The target is an LRR domain containing protein from Rosales.

Target sequence: MYDCPRLESFLEWGSFSRLSHISISNCEKLFSVRVQWKLERFTYLEKLSLSFCNVGVDSFPEEDLLPTTLTSLYIYNCPNLKALNGKSLQQLSSLETLHFHDCKELQYLPEEGLPTSVRHLTIDDCPLLTERCQRESGEDWPKIAHISRIEIDGEHMHSRN

Starting binder sequence: QLFSQLFPFRFRGTLNYALYQEYEDEDGDIYGRLELGEPTEEEADALIEKYKDNYKEIDVDPN

Folding the sequences together gives this model.
């Protein structure tokens, strides 16, 4: 018989009341139950880093997966991530920093665009997304042109040029 | 780092670790960082040796 997930019990054991940053690397089985993490319990959580996480669907992040206190989201080497859930991202009204690195299949920014709170966008080694975000000519450039700091593959990009 | 504690555990048959660390900011406030990962056995041995004075093995239900 399937038990309830032990990750939730573990996180309660740690008394992580001042937890501000969570970094998750290559945790396929733990990641597959991410809806059960209940990250909203960490009221000081500001930064989330995901590395080598197999998302497997186009619905990341799921609705209510990420807490609204989140200011920074870093997504590294997530091979099956093809697109982002725009409705869910728009709920992150405190999100200021968004960083994609080596997400080889990530192709589109959401139709809804990015939260207006985003001030720093970094895209490194994401060739499909980089193509779509080329300054002025990319189909997704209008979705990011308002962001004050845009770095794509180490190059600063500005709308004011 | 002010405090570090390693938690090796198994989840659904896979070896995992959690590394909890506390830091102090410029104002003297404490904040925490939690790292979760699936190490190889060699990586796990290295982590346990590195944090040998401050680790706590936990029994997360493997099923």
């Amino acid at each position: 018989m399937y038990d309830c997930p032990r990750l939730e019990s573990f996180l309660e054991w740690g008394s992580f009341s001042r937890l501000s940053h969570i970094s998750i690397s290559n945790c396929e089985k733990l990641f597959s139950v991410r809806v059960q993490w209940k990250l909203e319990r960490f009221t000081y959580l500001e930064k989330l880093s995901l590395s080598f996480c197999n998302v497997g669907v186009d619905s990341f992040p799921e609705e209510d997966l990420l807490p609204t206190t989140l200011t920074s989201l870093y997504i590294y080497n997530c091979p099956n991530l093809k697109a982002l859930n725009g409705k869910s991202l728009q709920q992150l009204s405190s999100l200021e920093t968004l960083h994609f690195h080596d997400c080889k299949e990530l192709q589109y920014l959401p139709e809804e665009g990015l939260p207006t709170s985003v001030r720093h966008l970094t895209i490194d080694d994401c060739p499909l997304l980089t193509e779509r975000c080329q300054r002025e000519s990319g189909e997704d450039w209008p979705k990011i042109a308002h962001i004050s700091r845009i770095e794509i593959d180490g190059e600063h990009m500005h709308s004011r040029n | 780092q002010l405090f570090s504690q390693l938690f090796p555990f198994r989840f659904r048959g896979t070896l995992n670790y959690a590394l909890y660390q506390e830091y102090e900011d410029e104002d003297g406030d404490i904040y925490g960082r939690l790292e979760l990962g699936e190490p190889t056995e060699e990586e796990a041995d290295a982590l346990i040796e590195k944090y040998k004075d401050n680790y706590k093995e936990i029994d997360v239900d493997p099923n």

All structures and outcomes here are computed predictions, plausible but not verified by measurement.

Q: The binder's Glu35, on its third strand, only grazes the target's Ser23. Is E35D a predicted gain or loss for binding?

A: Seemingly a large loss. The model can no longer place the binder with confidence. So light a contact hardly explains this, but aspartate is a poor strand former and may unsettle the strand.

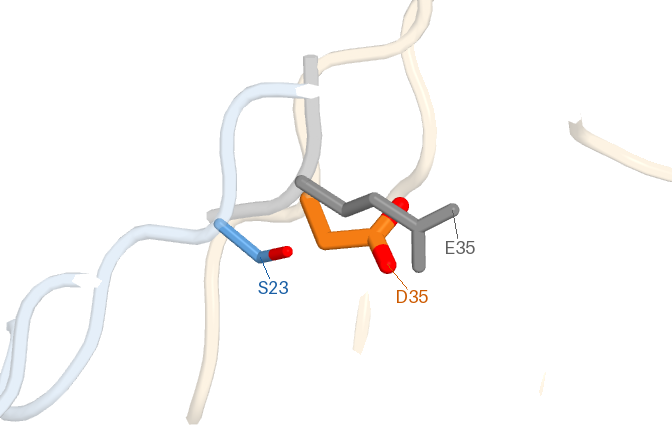
E35D beside target Ser23, with the old side chain in gray, the new one in orange and the target in blue. These views use one predicted model apiece and draw its polar contacts as dashes; only those that persist from model to model count as bonds in the text.

Q: The binder's loop residue Arg12 hydrogen-bonds through its backbone to target Lys29. Its Leu36, on the third strand, pairs backbones with target Ser23 and Ser25 and rests against Ile24. How is predicted binding affected by R12I with L36N?

A: Very negatively. No reliable binding arrangement emerges. Putting a polar asparagine where leucine makes a hydrophobic contact is a plausible cause, though R12I may share the blame.

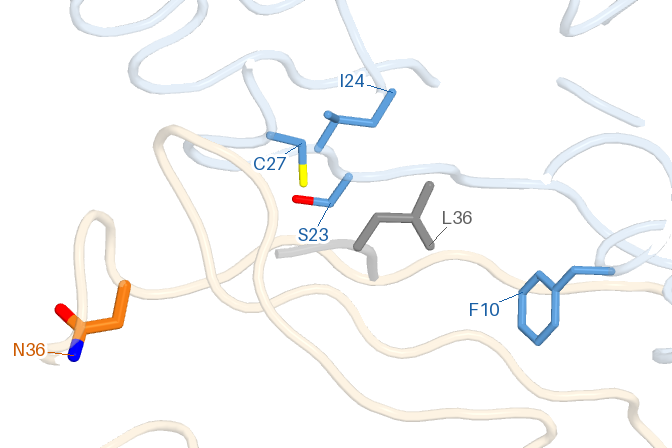
L36N, overlaid on the earlier design's pose, with target Phe10, Ser23, Ile24 and Cys27.

Q: Back at binder Glu35, with its faint contact to target Ser23, is E35R neutral for predicted binding?

A: Yes, about neutral, and the starting design stays. Arginine lies more fully against Ser23 without apparent benefit. Since reversing the charge is tolerated while aspartate is not, length or strand preference probably matters more here than charge.

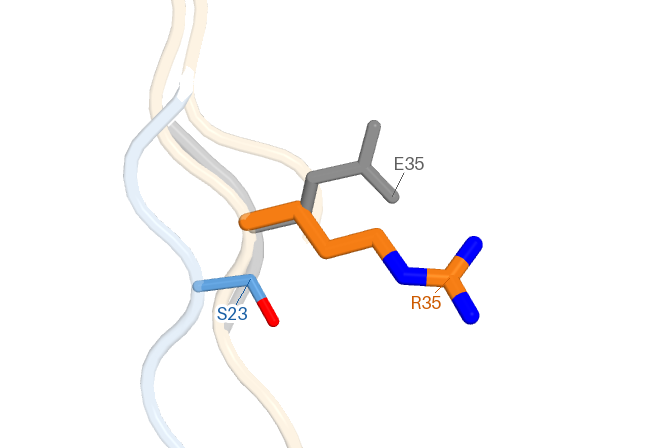
E35R beside target Ser23.

Q: Binder Leu36 lies along target residues 23 to 25, and the binder's loop residue Asp61 forms a salt bridge with target Arg6. Would a variant with L36E and D61K be expected to lose grip?

A: Yes, its predicted grip loosens greatly, and the binder sits differently. Glu36 hydrogen-bonds to the backbone of target Glu28, Lys29 and Leu30, while Lys61 finds no lasting partner. Burying a charge and breaking a salt bridge could each disfavor the original arrangement.

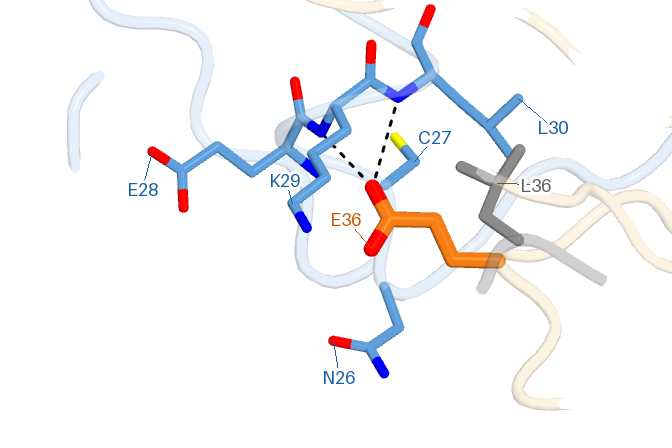
L36E, with the earlier binder overlaid on the variant's pose, beside target Asn26, Cys27, Glu28, Lys29 and Leu30.

Q: Binder Arg12 makes its backbone bond to target Lys29, and binder Arg33, on the third strand, leans on target His21. Is R12E with R33Y a predicted gain or loss?

A: Seemingly a gain, and this becomes the best design so far. Glu12 keeps the bond and also rests against Lys29, while Tyr33 covers target His21 and Ser23. Binder Tyr23 now hydrogen-bonds to target Ser20, and binder Tyr31 meets target Arg18 and Ser20. Removing a positive charge near Lys29 may help, as may laying a ring across the target's strand, but their shares cannot be separated.

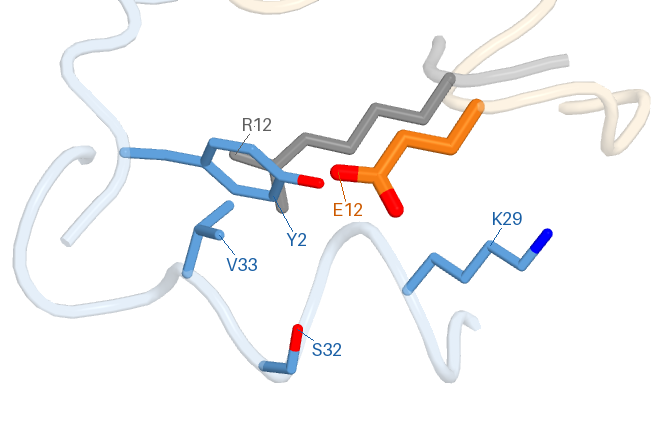
R12E with target Tyr2, Lys29, Ser32 and Val33.

Q: Binder Asn16, on the second strand, brushes target Cys27 and Leu30, and the binder's loop residue Asp59 forms a salt bridge with target Arg6. How do N16L and D59S affect predicted binding?

A: They don't, really, and neither is kept. Leu16 settles against Leu30, while Ser59 gives up the salt bridge and only skims target Trp13. A hydrophobic gain may offset an electrostatic loss.

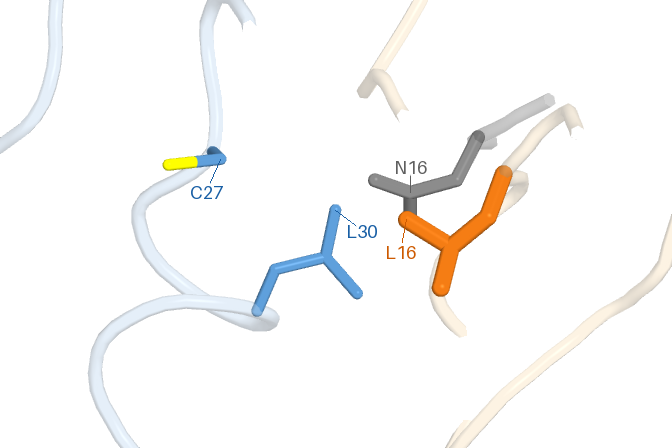
N16L beside target Cys27 and Leu30.

Q: Binder Tyr23, on the second strand, hydrogen-bonds to target Ser20, and binder Glu35 just reaches target Ser23. Is Y23G with E35K a neutral change?

A: No, it is predicted to be detrimental. Gly23 has no stable contact, Lys35 remains marginal, and binder Tyr31 leaves target Arg18 and Ser20. Because position 35 tolerates arginine, the likelier cause is glycine loosening the second strand, though this variant does not isolate it.

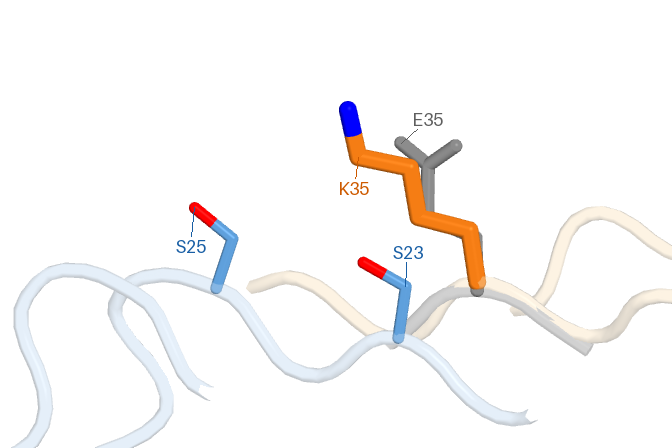
E35K beside target Ser23 and Ser25.

Q: Binder Phe7, on the first strand, nestles against target Phe10 and Trp13. Would the F7H variant lose grip in the model?

A: Yes, its modelled grip loosens. His7 keeps Trp13 but loses Phe10, which binder Phe9 now touches. The smaller, more polar ring probably suits this aromatic patch less well.

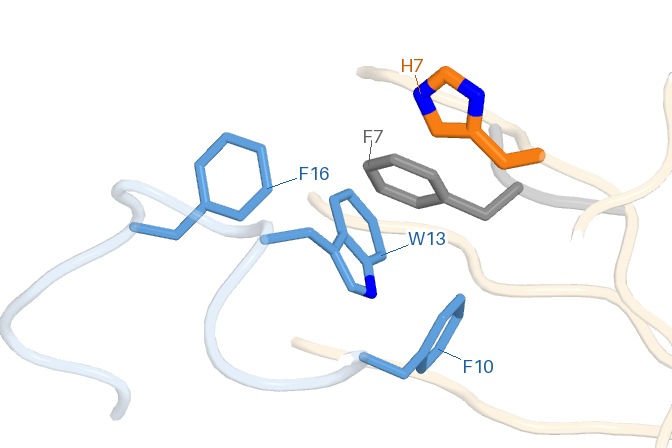
F7H with target Phe10, Trp13 and Phe16.

Q: Binder Gly32, on the third strand, makes backbone hydrogen bonds with target Arg18, Ser20 and His21. Would you call G32V a gain or a loss?

A: A loss, by the prediction. Val32 presses against target Arg18 and Leu19, but the backbone bond to Arg18 disappears, as does binder Tyr23's bond to Ser20. A branched side chain may crowd this close approach of the two backbones.

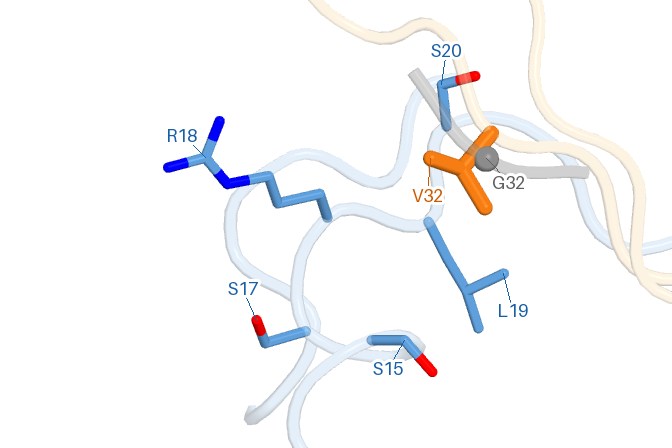
G32V with target Ser15, Ser17, Arg18, Leu19 and Ser20.

Q: Binder Glu22, on the second strand, has no regular partner on the target, while binder Tyr31, on the third, lies against target Arg18 and Ser20. How is computed binding affected by E22Y with Y31D?

A: Very negatively. Tyr22 also finds no partner, and Asp31 scarcely reaches Arg18 and Ser20. Aspartate may weaken the third strand, or Glu22 may matter to the binder's own fold; the contacts do not settle which.

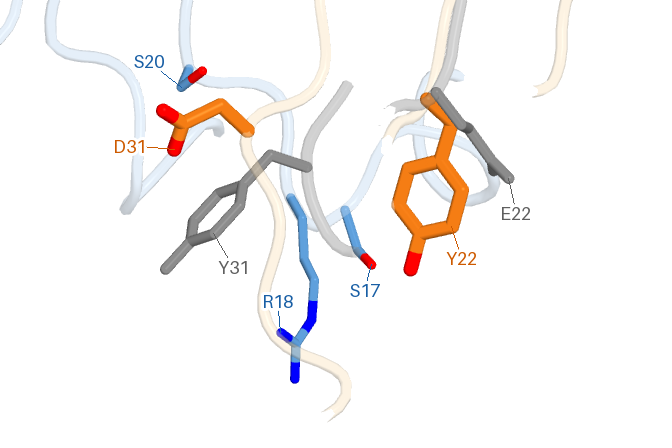
Y31D and E22Y with target Ser17, Arg18 and Ser20.

Q: Binder Leu36 touches target Ile24 between its backbone bonds to Ser23 and Ser25. Is L36Y alone neutral for binding?

A: No, it is predicted to be highly detrimental. Tyr36 keeps the backbone bonds but exchanges Ile24 for target Phe10, Cys27 and Leu30. Although it reaches more neighbors, the rigid ring and its hydroxyl probably fit this hydrophobic hollow poorly.

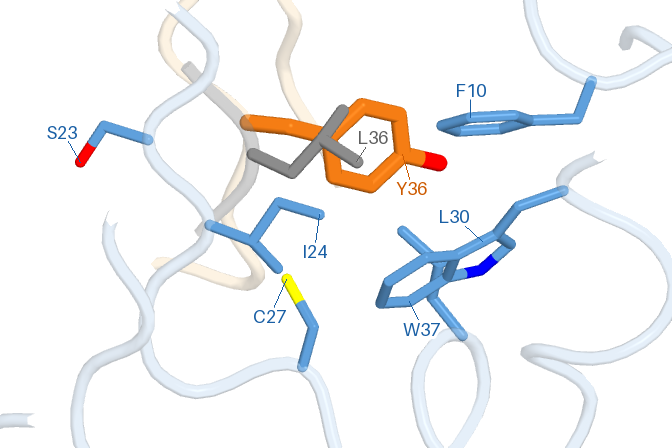
L36Y with target Phe10, Ser23, Ile24, Cys27, Leu30 and Trp37.

Q: Binder Ala18, on the second strand, sits against target Phe10. If the A18I variant were made, would it lose grip?

A: No, its expected grip stays about the same, and alanine is retained. Ile18 still meets Phe10, while binder Phe7 loses target Trp13 and binder Leu36 shifts from target Ile24 to Trp37. The extra bulk seems to rearrange the packing without improving it.

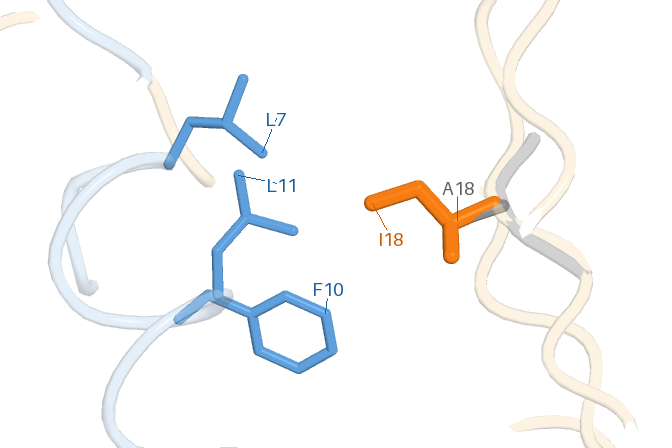
A18I with target Leu7, Phe10 and Leu11.

Q: Binder Glu22 makes no lasting target contact, and binder Ile30, on the third strand, grazes target Arg18. Is E22K with I30M a predicted gain or loss?

A: Seemingly a large loss, leaving no dependable placement on the target. These sparse contacts do not explain it. Both variants that replace Glu22 fare badly, suggesting a role within the binder, but each carries a second substitution.

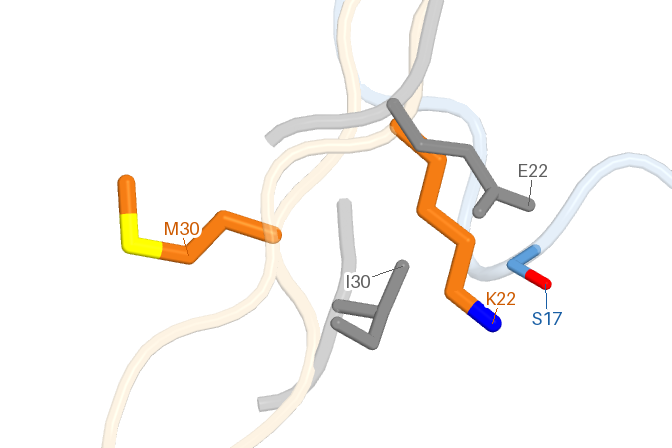
I30M and E22K, overlaid on the earlier design's pose, beside target Ser17.

Q: Binder Gly32 bonds to the backbone of target Arg18, Ser20 and His21, and the binder's loop residue Ile58 touches target Phe10. How do G32H and I58M affect modelled binding?

A: Hardly at all, so neither carries forward. Like valine, His32 contacts target Arg18 and Leu19 and loses the backbone bond to Arg18. Met58 spreads across target Tyr2, Phe10 and Trp13. That wider contact may repay a cost at position 32, or histidine may simply fit more easily than valine.

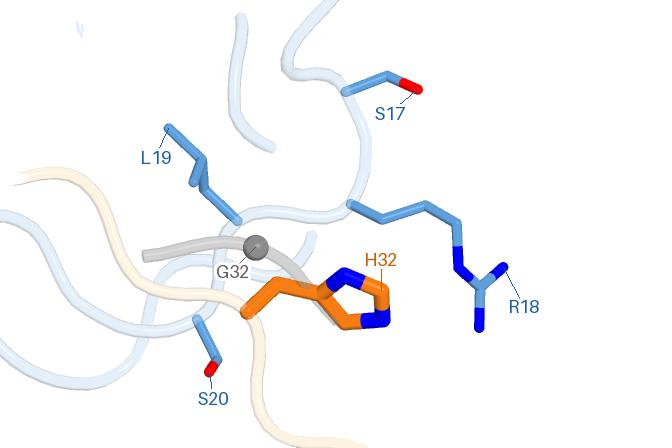
G32H with target Ser17, Arg18, Leu19 and Ser20.

Q: Binder Tyr31 rests on target Arg18 and Ser20, and binder Leu36 on target Ile24. Is Y31T with L36M neutral for predicted binding?

A: Yes, roughly neutral, and the best design so far stands. Thr31 makes only faint contact, while Met36 preserves the backbone bonds and Ile24 contact and adds target Leu30. Flexible, nonpolar methionine is probably a fair stand-in for leucine, and threonine is generally comfortable in a strand.

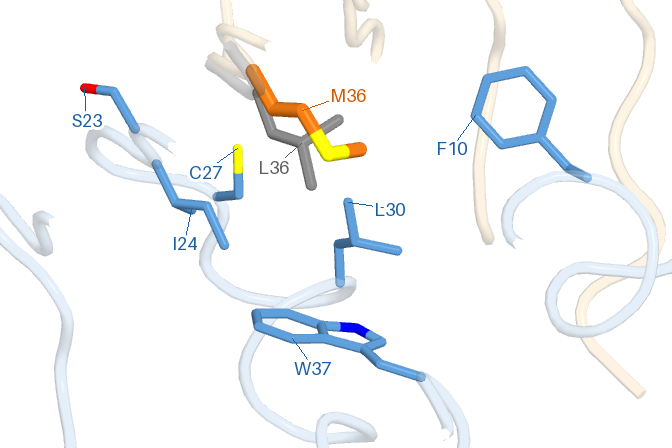
L36M with target Phe10, Ser23, Ile24, Cys27, Leu30 and Trp37.

Q: Binder Glu12 lies against target Lys29 and bonds to it through the backbone. Would the E12Y variant lose grip?

A: No, its predicted grip tightens, making it the best design so far. Tyr12 keeps both interactions, and binder Glu38 regains a contact with target Asn26, although binder Tyr23 and Tyr31 lose theirs around target Ser20. The ring may cover lysine's hydrocarbon stem better, and a negative charge appears unnecessary here.

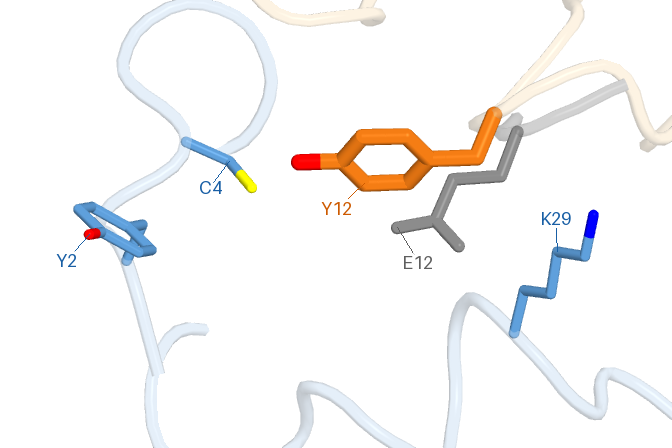
E12Y with target Tyr2, Cys4 and Lys29.

Q: Binder Asn16 still only skims target Cys27 and Leu30. Is N16K a gain or a loss, in your view?

A: A large loss, the model suggests. Lys16 touches the same residues just as lightly, but binder Tyr12 and Thr14 lose their hydrogen bonds to target Lys29, and binder Glu38 loses its bond to the backbone of target Glu28. Since leucine is tolerated here alongside D59S, repulsion from Lys29 is a likelier cause than size.

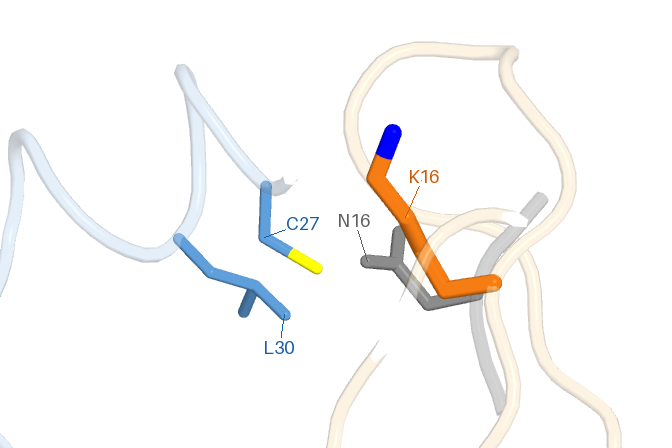
N16K beside target Cys27 and Leu30.

Q: Binder Ala18 contacts target Phe10, and binder Asp61 now only brushes target Arg6. How is predicted binding affected by A18P with D61G?

A: Very negatively. The model finds no convincing complex. Proline lacks a backbone amide hydrogen and could disrupt the second strand where isoleucine does not, though a contribution from D61G cannot be excluded.

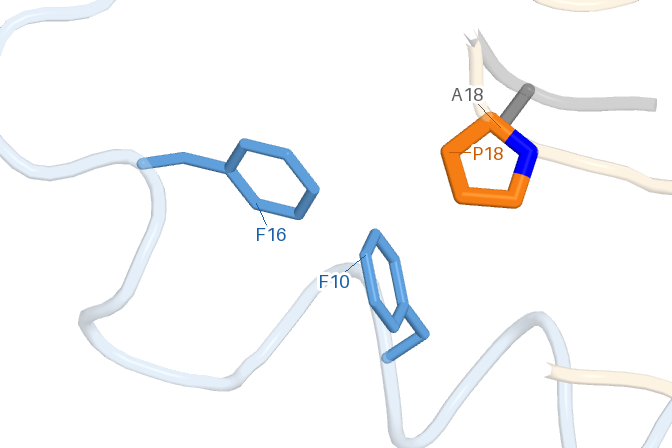
A18P beside target Phe10 and Phe16.

The best design overall carries R12Y, reached by way of glutamate, and R33Y. It is predicted to bind better than the starting design, with a confidently modelled interface.

Final binder sequence: QLFSQLFPFRFYGTLNYALYQEYEDEDGDIYGYLELGEPTEEEADALIEKYKDNYKEIDVDPN

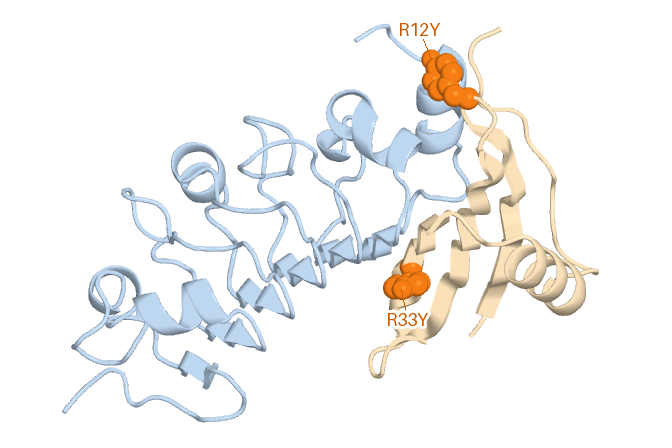
The whole final complex, with the target in pale blue, the binder in pale orange and the side chains from R12Y and R33Y as orange spheres.

The predictions favor a binder whose third strand pairs with the target's backbone from Arg18 to Ser25, through binder Gly32, Leu34 and Leu36. Glycine suits position 32, and position 36 prefers a nonpolar, nonaromatic side chain such as leucine or perhaps methionine. Tyrosine is favored at binder position 12, against target Lys29, and probably at 33, over target His21 and Ser23.

Beside that strand, binder Phe7, Ala18, Ile58 and Val60 gather around target Phe10, with phenylalanine favored over histidine at 7 and either alanine or isoleucine accepted at 18. Binder Phe11 and Tyr20 extend the hydrophobic surface, though neither is varied here. Polar links join binder Thr14 to target Lys29, binder Glu38 to the backbone of target Glu28, and binder Asp59 to target Arg6.

Within the binder, the predictions argue against aspartate at 35, tyrosine at 36, valine at 32 and lysine at 16. Less directly, the paired substitutions also discourage polar side chains at 36, replacing Glu22, and introducing poor strand formers at 18, 23 or 31.